# Nanobody design against Virgibacillus acylphosphatase

The nanobody covers a patch of Virgibacillus acylphosphatase made up of one helix, the loop that follows it and the strand running alongside, plus the edge of a second helix. Charged and polar side chains share this surface with a few hydrophobic ones.

Target sequence: MITNIMVSGIVQGVGFRYATKQRAEVLNLKGYATNNADGTVSIRVDGENEQIQRFITEITNNPTQFGRVDHIDVSTINTKEDYHGFSIK

Starting nanobody: QVQLQESGGGLVQAGGSLRLSCVASGRISSSTAVVWFRQAPGKERKFVAAIRGSTTLYAESVKGRFTISRDNAKNTVHLQMNSLKPEDTAVYYCHSFDRSLDEHYWGKGTQVTVSS

Backbone model:
């Protein structure tokens, strides 16, 4: 199962996707982060459950110096996609 | 260094309420997120709710039934669980991350059992 995270706040134009990618790589997680037209960021992440829990807590804390996380929506999706590392789309 | 301790679990009938507490043994800034996860029997831990400063976040399955709050004077986070269902049966864990120290802190969990 893939963890899907939708993040809103001041999350575009502040290095949020890049900071998110760095944390995902440290935690050995695969997936991607992408900006949405409405100003939110969508994140998909796959890996060990404990590392995903750590990742969620880190995102909730805001991984950037200048951004702000106002809301996250965490869900599980059933997909057959196989991610090769963590990318920015 | 920081230890988290959950309490307030127990056995309750469906439709009932429980209030969980997460007490930190060391200082945790109010701007640091505290996140509740739960682990049902035979399942992986899943996100339940989080609080960071005044911002609260909830899993869709608990929205409207659970309320997370923080008492900074007591270094404690609470999870008020109302309208409990058998599906809420799990061990509940609180978790925190200190960004400046790059350290994660877990509690040992508290059992919540909701009987029909």
């Amino acid at each position: 199962m893939i963890t899907n995270i939708m993040v809103s706040g001041i999350v575009q134009g502040v290095g949020f996707r890049y900071a998110t990618k760095q944390r995902a790589e440290v935690l050995n997680l695969k997936g991607y982060a992408t900006n949405n037209a409405d100003g939110t960021v969508s994140i998909r992440v796959d890996g060990e459950n404990e590392q995903i829990q750590r990742f969620i807590t880190e995102i909730t804390n805001n991984p950037t110096q200048f951004g702000r996380v106002d809301h996250i929506d965490v869900s599980t999706i059933n997909t057959k996609e196989d991610y090769h590392g963590f990318s920015i789309k | 260094q920081v230890q988290l301790q959950e309490s307030g679990g127990g056995l309750v009938q469906a439709g009932g309420s429980l209030r969980l507490s997460c007490v930190a043994s060391g200082r945790i800034s109010s701007s640091t997120a505290v996140v509740w996860f739960r682990q049902a029997p035979g399942k992986e831990r899943k996100f339940v709710a989080a609080i960071r400063g005044s911002t609260t976040l909830y899993a869709e399955s608990v929205k409207g039934r659970f309320t997370i709050s923080r008492d900074n004077a007591k270094n404690t986070v609470h999870l008020q669980m109302n309208s409990l269902k058998p599906e809420d049966t799990a061990v509940y864990y609180c978790h925190s991350f200190d960004r400046s120290l790059d350290e994660h802190y877990w509690g040992k969990g508290t059992q919540v059992t909701v009987s029909s």

Residues are numbered sequentially along each chain, not by an antibody scheme. In the starting design, CDR1 lies over target Thr57, Thr60 and Asn61, and CDR2 reaches the target strand from Val69 to Ile72. CDR3 spans target Arg54 to Thr64 and also meets target Arg23, while framework residues cover target Asn49, Gln53, Ile56 and Val74.

All structures and outcomes here are computed predictions of the interface, not measurements. Each candidate makes one edit to the best design so far and is compared with it.

## 1. R52K

R52K, in CDR2, leaves predicted binding essentially unchanged. Binder Arg52 hydrogen-bonds to the backbone of target Thr60 and Val69 and rests against target Asn61. Lysine keeps the Asn61 contact and bonds to that residue's backbone instead, so another long, positively charged donor seems an adequate substitute. The edit is not carried forward.

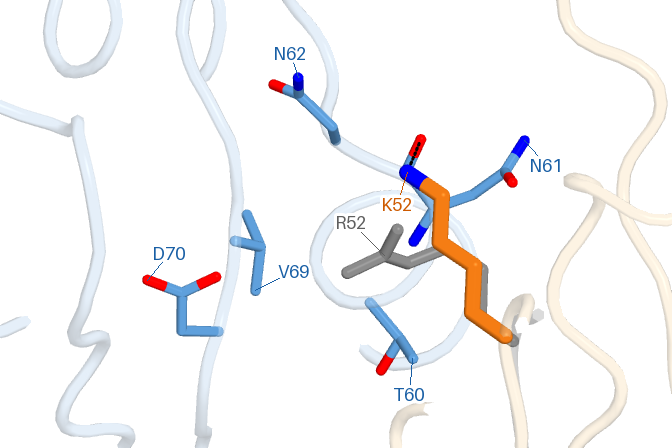
R52K near target Thr60, Asn61 and Val69, with the old side chain in gray, the new one in orange and target residues in blue. Here and below, any dashes link polar atoms that lie close in one sampled model; the text goes by what most predictions agree on, which may be fewer bonds.

## 2. S96N

With S96N, in CDR3, predicted affinity stays about level. Binder Ser96 only grazes target Thr57, and asparagine does the same, its larger amide finding no new partner on the target. Serine stays.

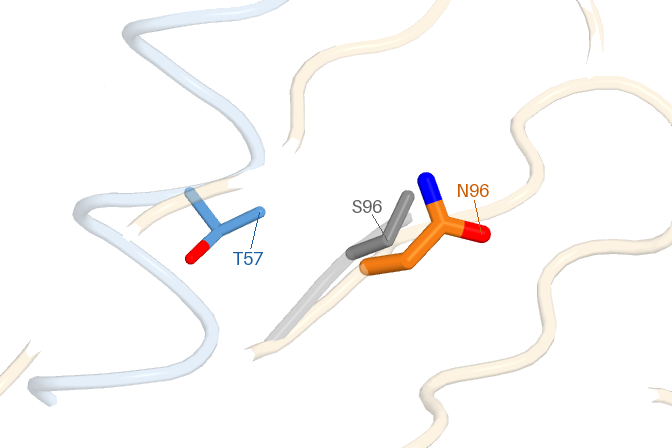
S96N beside target Thr57.

## 3. R52S

R52S is predicted to diminish binding. Serine only brushes target Thr60 and Asn61, without arginine's hydrogen bonds to the target backbone, and binder Phe97 also loses its backbone bond to Asn61. Since lysine is tolerated, the position probably needs a side chain long enough to reach the target's backbone carbonyls, perhaps helped by positive charge. Arg52 is retained.

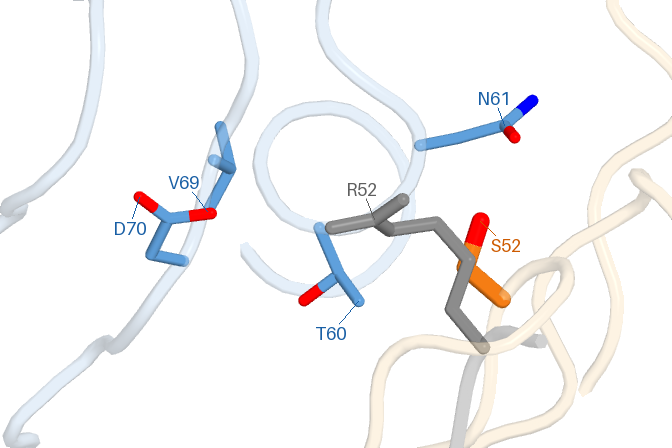
R52S with target Thr60, Asn61, Val69 and Asp70.

## 4. R99N

R99N, in CDR3, makes little difference to predicted binding. Binder Arg99 hydrogen-bonds to the backbone of the target loop at Asn62, Pro63 and Thr64, whereas asparagine hardly reaches target Asn61 and Asn62. Those bonds apparently add little, possibly because water can satisfy the loop about as well. The edit is set aside.

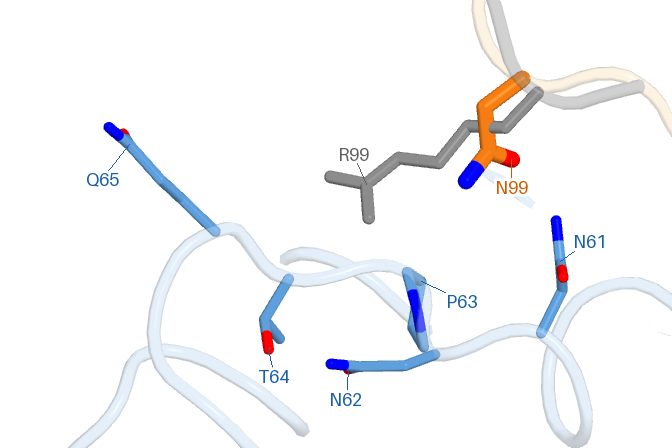
R99N along the target stretch from Asn61 to Gln65.

## 5. F97V

After F97V, in CDR3, predicted affinity decreases. Binder Phe97 lies against target Glu58 and bonds through its backbone to target Asn61; valine instead touches target Thr57 and Asn61 without that bond. Contacts shift along CDR3: binder Leu101 gains contact with target Arg23 and Glu58, but binder Asp102 loses its salt bridge to Arg23, and binder Arg99 its bond to target Asn62. The ring may help hold the loop in position, and Phe97 stays.

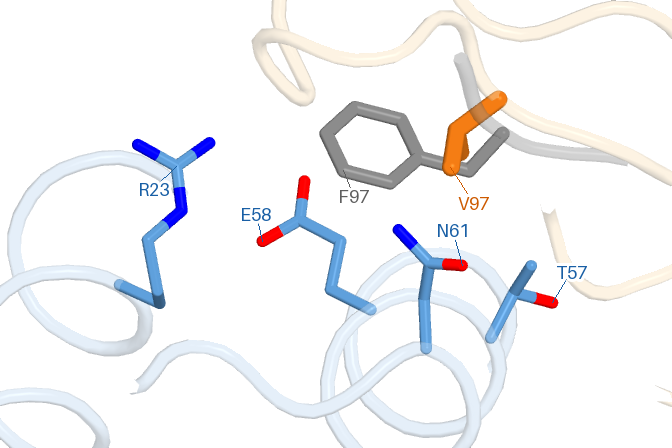
F97V among target Arg23, Thr57, Glu58 and Asn61.

## 6. T32S

T32S, in CDR1, is predicted to be neutral for binding. Both threonine and serine make only glancing contact with target Asn61, so the methyl group that distinguishes them seems to do little at the interface. The binder keeps Thr32.

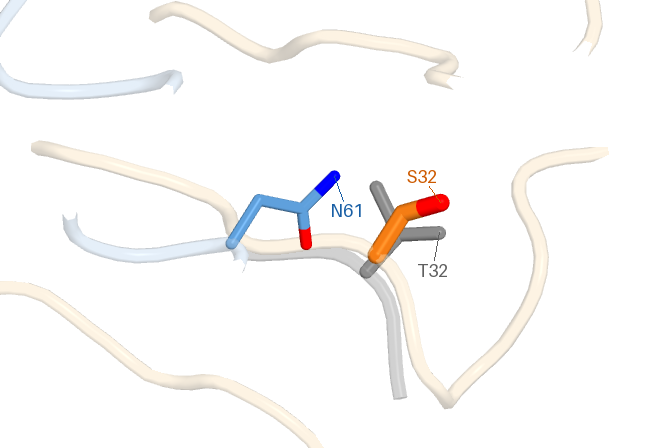
T32S next to target Asn61.

## 7. F97L

With F97L, predicted binding is reduced. The candidate cannot be placed reliably on the target, so there are no new contacts to compare with phenylalanine's hold on target Glu58 and Asn61. Together with valine, this suggests that a branched hydrophobic side chain cannot replace a flat aromatic ring here. The edit is dropped.

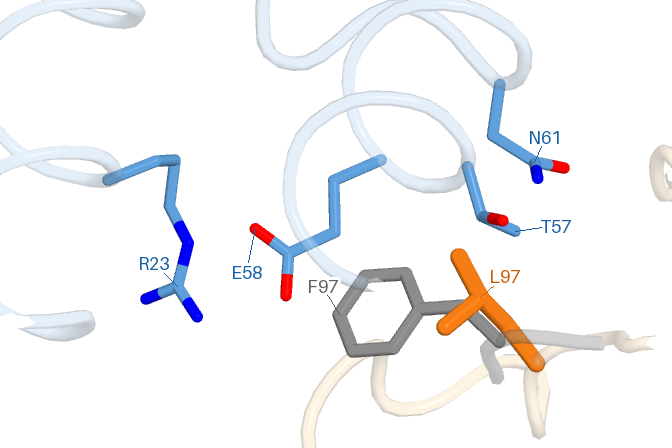
F97L with target Arg23, Thr57, Glu58 and Asn61.

## 8. T55S

T55S, in CDR2, leaves predicted affinity about where it is. Binder Thr55 leans on target Asp70, while serine makes no consistent contact with the target. That packing therefore appears dispensable. The starting design remains the best so far.

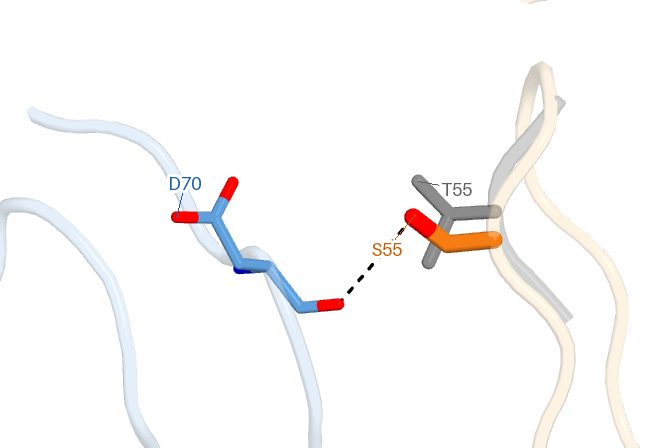
T55S near target Asp70.

## 9. F97W

F97W is predicted to boost binding. Like phenylalanine, tryptophan lies against target Glu58, but it also hydrogen-bonds to that residue and packs against target Arg23 and Asn61. The backbone bond to Asn61 disappears, as does one from binder Arg45 to target Asn49. A broader aromatic face plausibly covers this patch better, which fits the predicted losses with the smaller valine and leucine. F97W is carried forward.

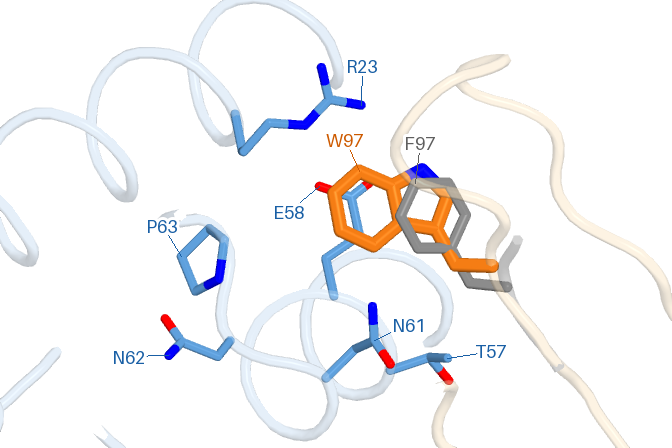
F97W and nearby target residues, including Arg23, Glu58 and Asn61.

## 10. R99K

When R99K is added, predicted binding is roughly unchanged. In the best design so far, binder Arg99 bonds to the backbone of target Asn62 and Thr64 and touches target Gln65. Lysine preserves those bonds and moves its packing to target Pro63. With asparagine also neutral, this position looks permissive. Arginine stays.

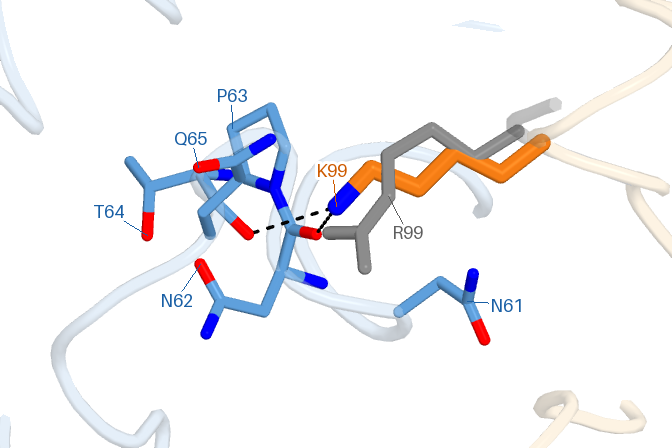
R99K beside target Asn62, Pro63, Thr64 and Gln65.

## 11. V34M

V34M, in CDR1, has no clear effect on predicted affinity. Although its neighbours in the binder chain both touch the target, neither valine nor the longer methionine does so steadily, probably because this side chain points away from the interface. The edit is not kept.

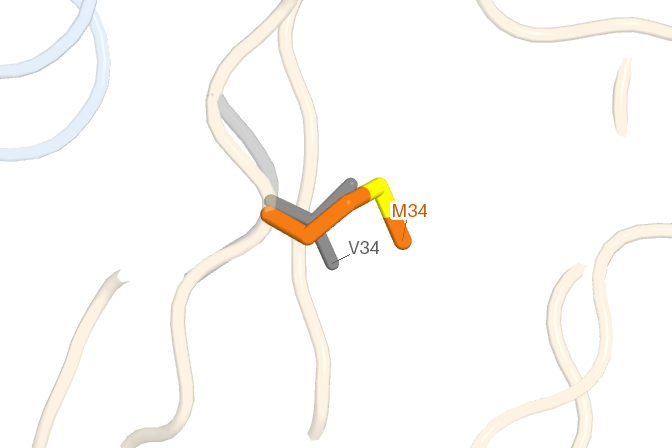
V34M, with no target residue close enough to be drawn.

## 12. L101R

With L101R, in CDR3, predicted binding holds about steady. Neither leucine nor arginine has a lasting contact with the target, so the new charge gains no partner there. Elsewhere, the hydrogen bond from binder Glu44 to target Asn49 is lost at no evident cost. The binder keeps Leu101.

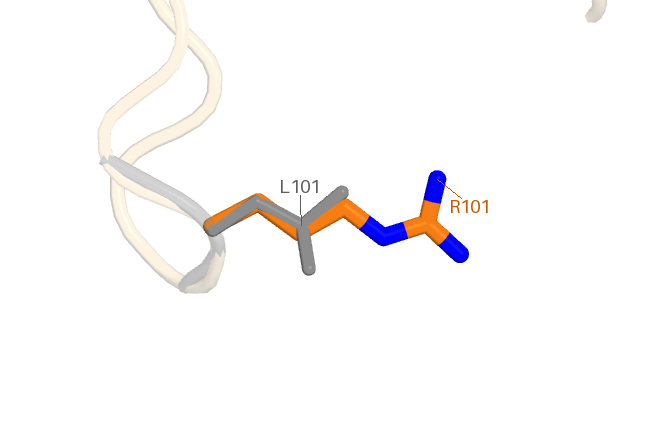
L101R, with no target residue near enough to appear.

## 13. V35S

V35S, in CDR1, decreases predicted affinity. Binder Val35 sits against target Thr57 and Thr60 on the helix. Serine trades that packing for a hydrogen bond to Thr57, and binder Phe47 gains contact with target Ile56. The likely explanation is that a snug nonpolar fit against the threonines is worth more than a bond from a hydroxyl that must first shed water. Val35 is retained.

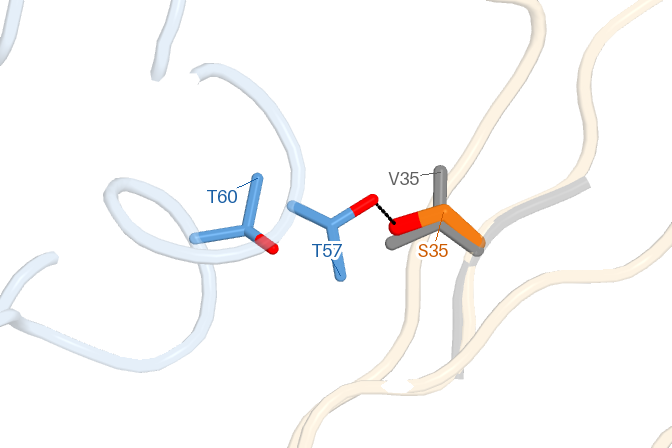
V35S facing target Thr57 and Thr60.

## 14. A33S

With A33S, in CDR1, predicted binding is improved. Serine keeps alanine's packing against target Thr60 and Asn61 and its backbone bond to Asn61, and adds a hydrogen bond to Thr60. Binder Ala50 and Leu57 also come into contact with Thr60, and binder Phe47 with target Ile56.

In exchange, binder Val35 no longer touches target Thr60, and binder Arg52 and Trp97 lose their bonds to target Val69 and Glu58, respectively. The hydroxyl probably helps because, unlike in V35S, it adds a bond without sacrificing the residue's own packing. A33S is carried forward with F97W.

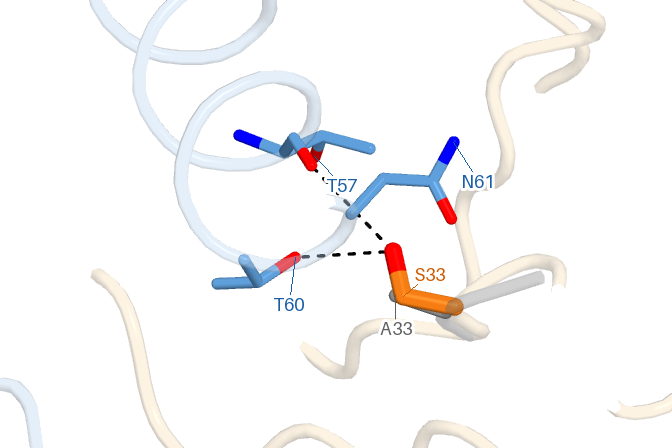
A33S with target Thr57, Thr60 and Asn61.

## 15. V35Y

V35Y is predicted to diminish binding sharply. Binder Val35 rests on target Thr57, whereas the tyrosine candidate yields no trustworthy arrangement of the complex. A bulky ring may simply not fit against the helix. Given the serine result, the site seems to suit a compact nonpolar group, and valine stays.

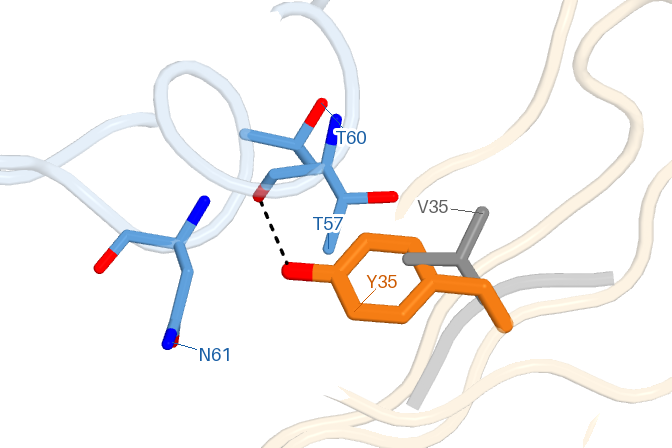
V35Y near target Thr57, Thr60 and Asn61.

## 16. H104R

After H104R, in CDR3, predicted affinity decreases steeply. Binder His104 lies against target Arg54 and Glu58 and hydrogen-bonds to the glutamate. With arginine, the binder's placement is too uncertain for contacts to be read. Although arginine could in principle pair with Glu58, its length and its positive charge near target Arg54 may be disruptive. His104 is retained.

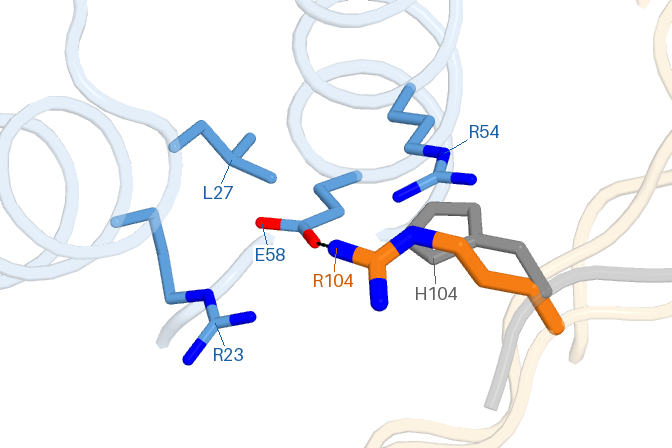
H104R among target Arg23, Leu27, Arg54 and Glu58.

## 17. D102W

With D102W, in CDR3, predicted binding is greatly reduced. Binder Asp102 forms a salt bridge with target Arg23, despite lying near the similarly charged target Glu58. Tryptophan touches Arg23 but cannot balance its charge, and binder Leu57 loses contact with target Asp70. The salt bridge appears to outweigh the nearby repulsion, though the added bulk may also hurt. Aspartate stays.

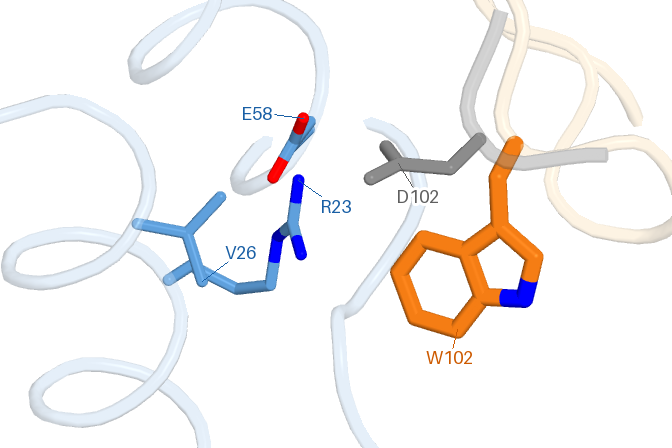
D102W beside target Arg23, Val26 and Glu58.

## 18. L57F

L57F, in CDR2, increases predicted affinity. Binder Leu57 touches target Thr60 on the helix and target Asp70, His71 and Ile72 on the strand. Phenylalanine keeps all of these and reaches target Val69 too, plausibly filling the space between helix and strand more fully. Binder Arg52 regains its bond to the Val69 backbone and binder Trp106 gains one to target Glu50, while binder Arg99 loses its bond to target Pro63. L57F is carried forward.

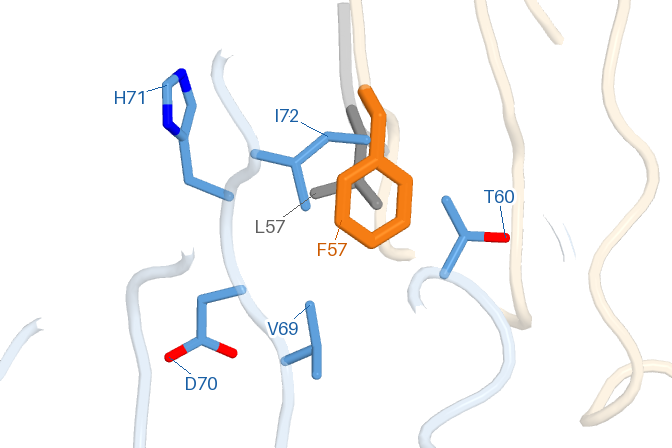
L57F with target Thr60, Val69, Asp70, His71 and Ile72.

## The resulting design

The best design overall is A33S/L57F/F97W. Its predicted binding is greatly improved over the starting nanobody, and its interface is modelled with confidence.

Final sequence: QVQLQESGGGLVQAGGSLRLSCVASGRISSSTSVVWFRQAPGKERKFVAAIRGSTTFYAESVKGRFTISRDNAKNTVHLQMNSLKPEDTAVYYCHSWDRSLDEHYWGKGTQVTVSS

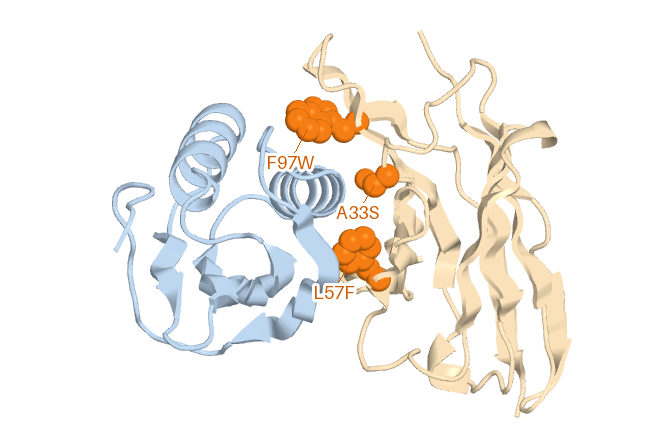
The whole final complex, with the target in pale blue, the binder in pale orange and the side chains changed by A33S/L57F/F97W as orange spheres.

## What this target wants from a binder

The predictions favor close coverage of the target helix around Thr57, Glu58, Thr60 and Asn61, with small side chains in the middle and aromatic rings on either side. At binder position 33, serine adds a hydrogen bond to target Thr60 while preserving packing. Position 35 favors compact, nonpolar valine over serine or tyrosine. Tryptophan at binder position 97 covers target Glu58 and Asn61; its hydrogen bond to Glu58 is absent from the final design, so its broad face is probably what matters. Phenylalanine at binder position 57 spans the helix and the neighbouring strand.

Around this core, the predictions favor a long, positively charged donor at binder position 52 to reach the target backbone, aspartate at 102 to pair with target Arg23, and histidine at 104 against target Arg54 and Glu58. Binder Phe37, Phe47, His95 and Trp106 also contact the helix, but their preferences are untested. Binder positions 32, 34, 55, 96, 99 and 101 tolerate the substitutions tried without a predicted gain.

The changes to avoid in the binder, according to the predictions, are shortening position 52 to serine, replacing the ring at 97 with an aliphatic side chain, and trading the packing at 35 for a hydroxyl. The largest predicted losses come from putting bigger, chemically different side chains in place of binder Val35, Asp102 or His104.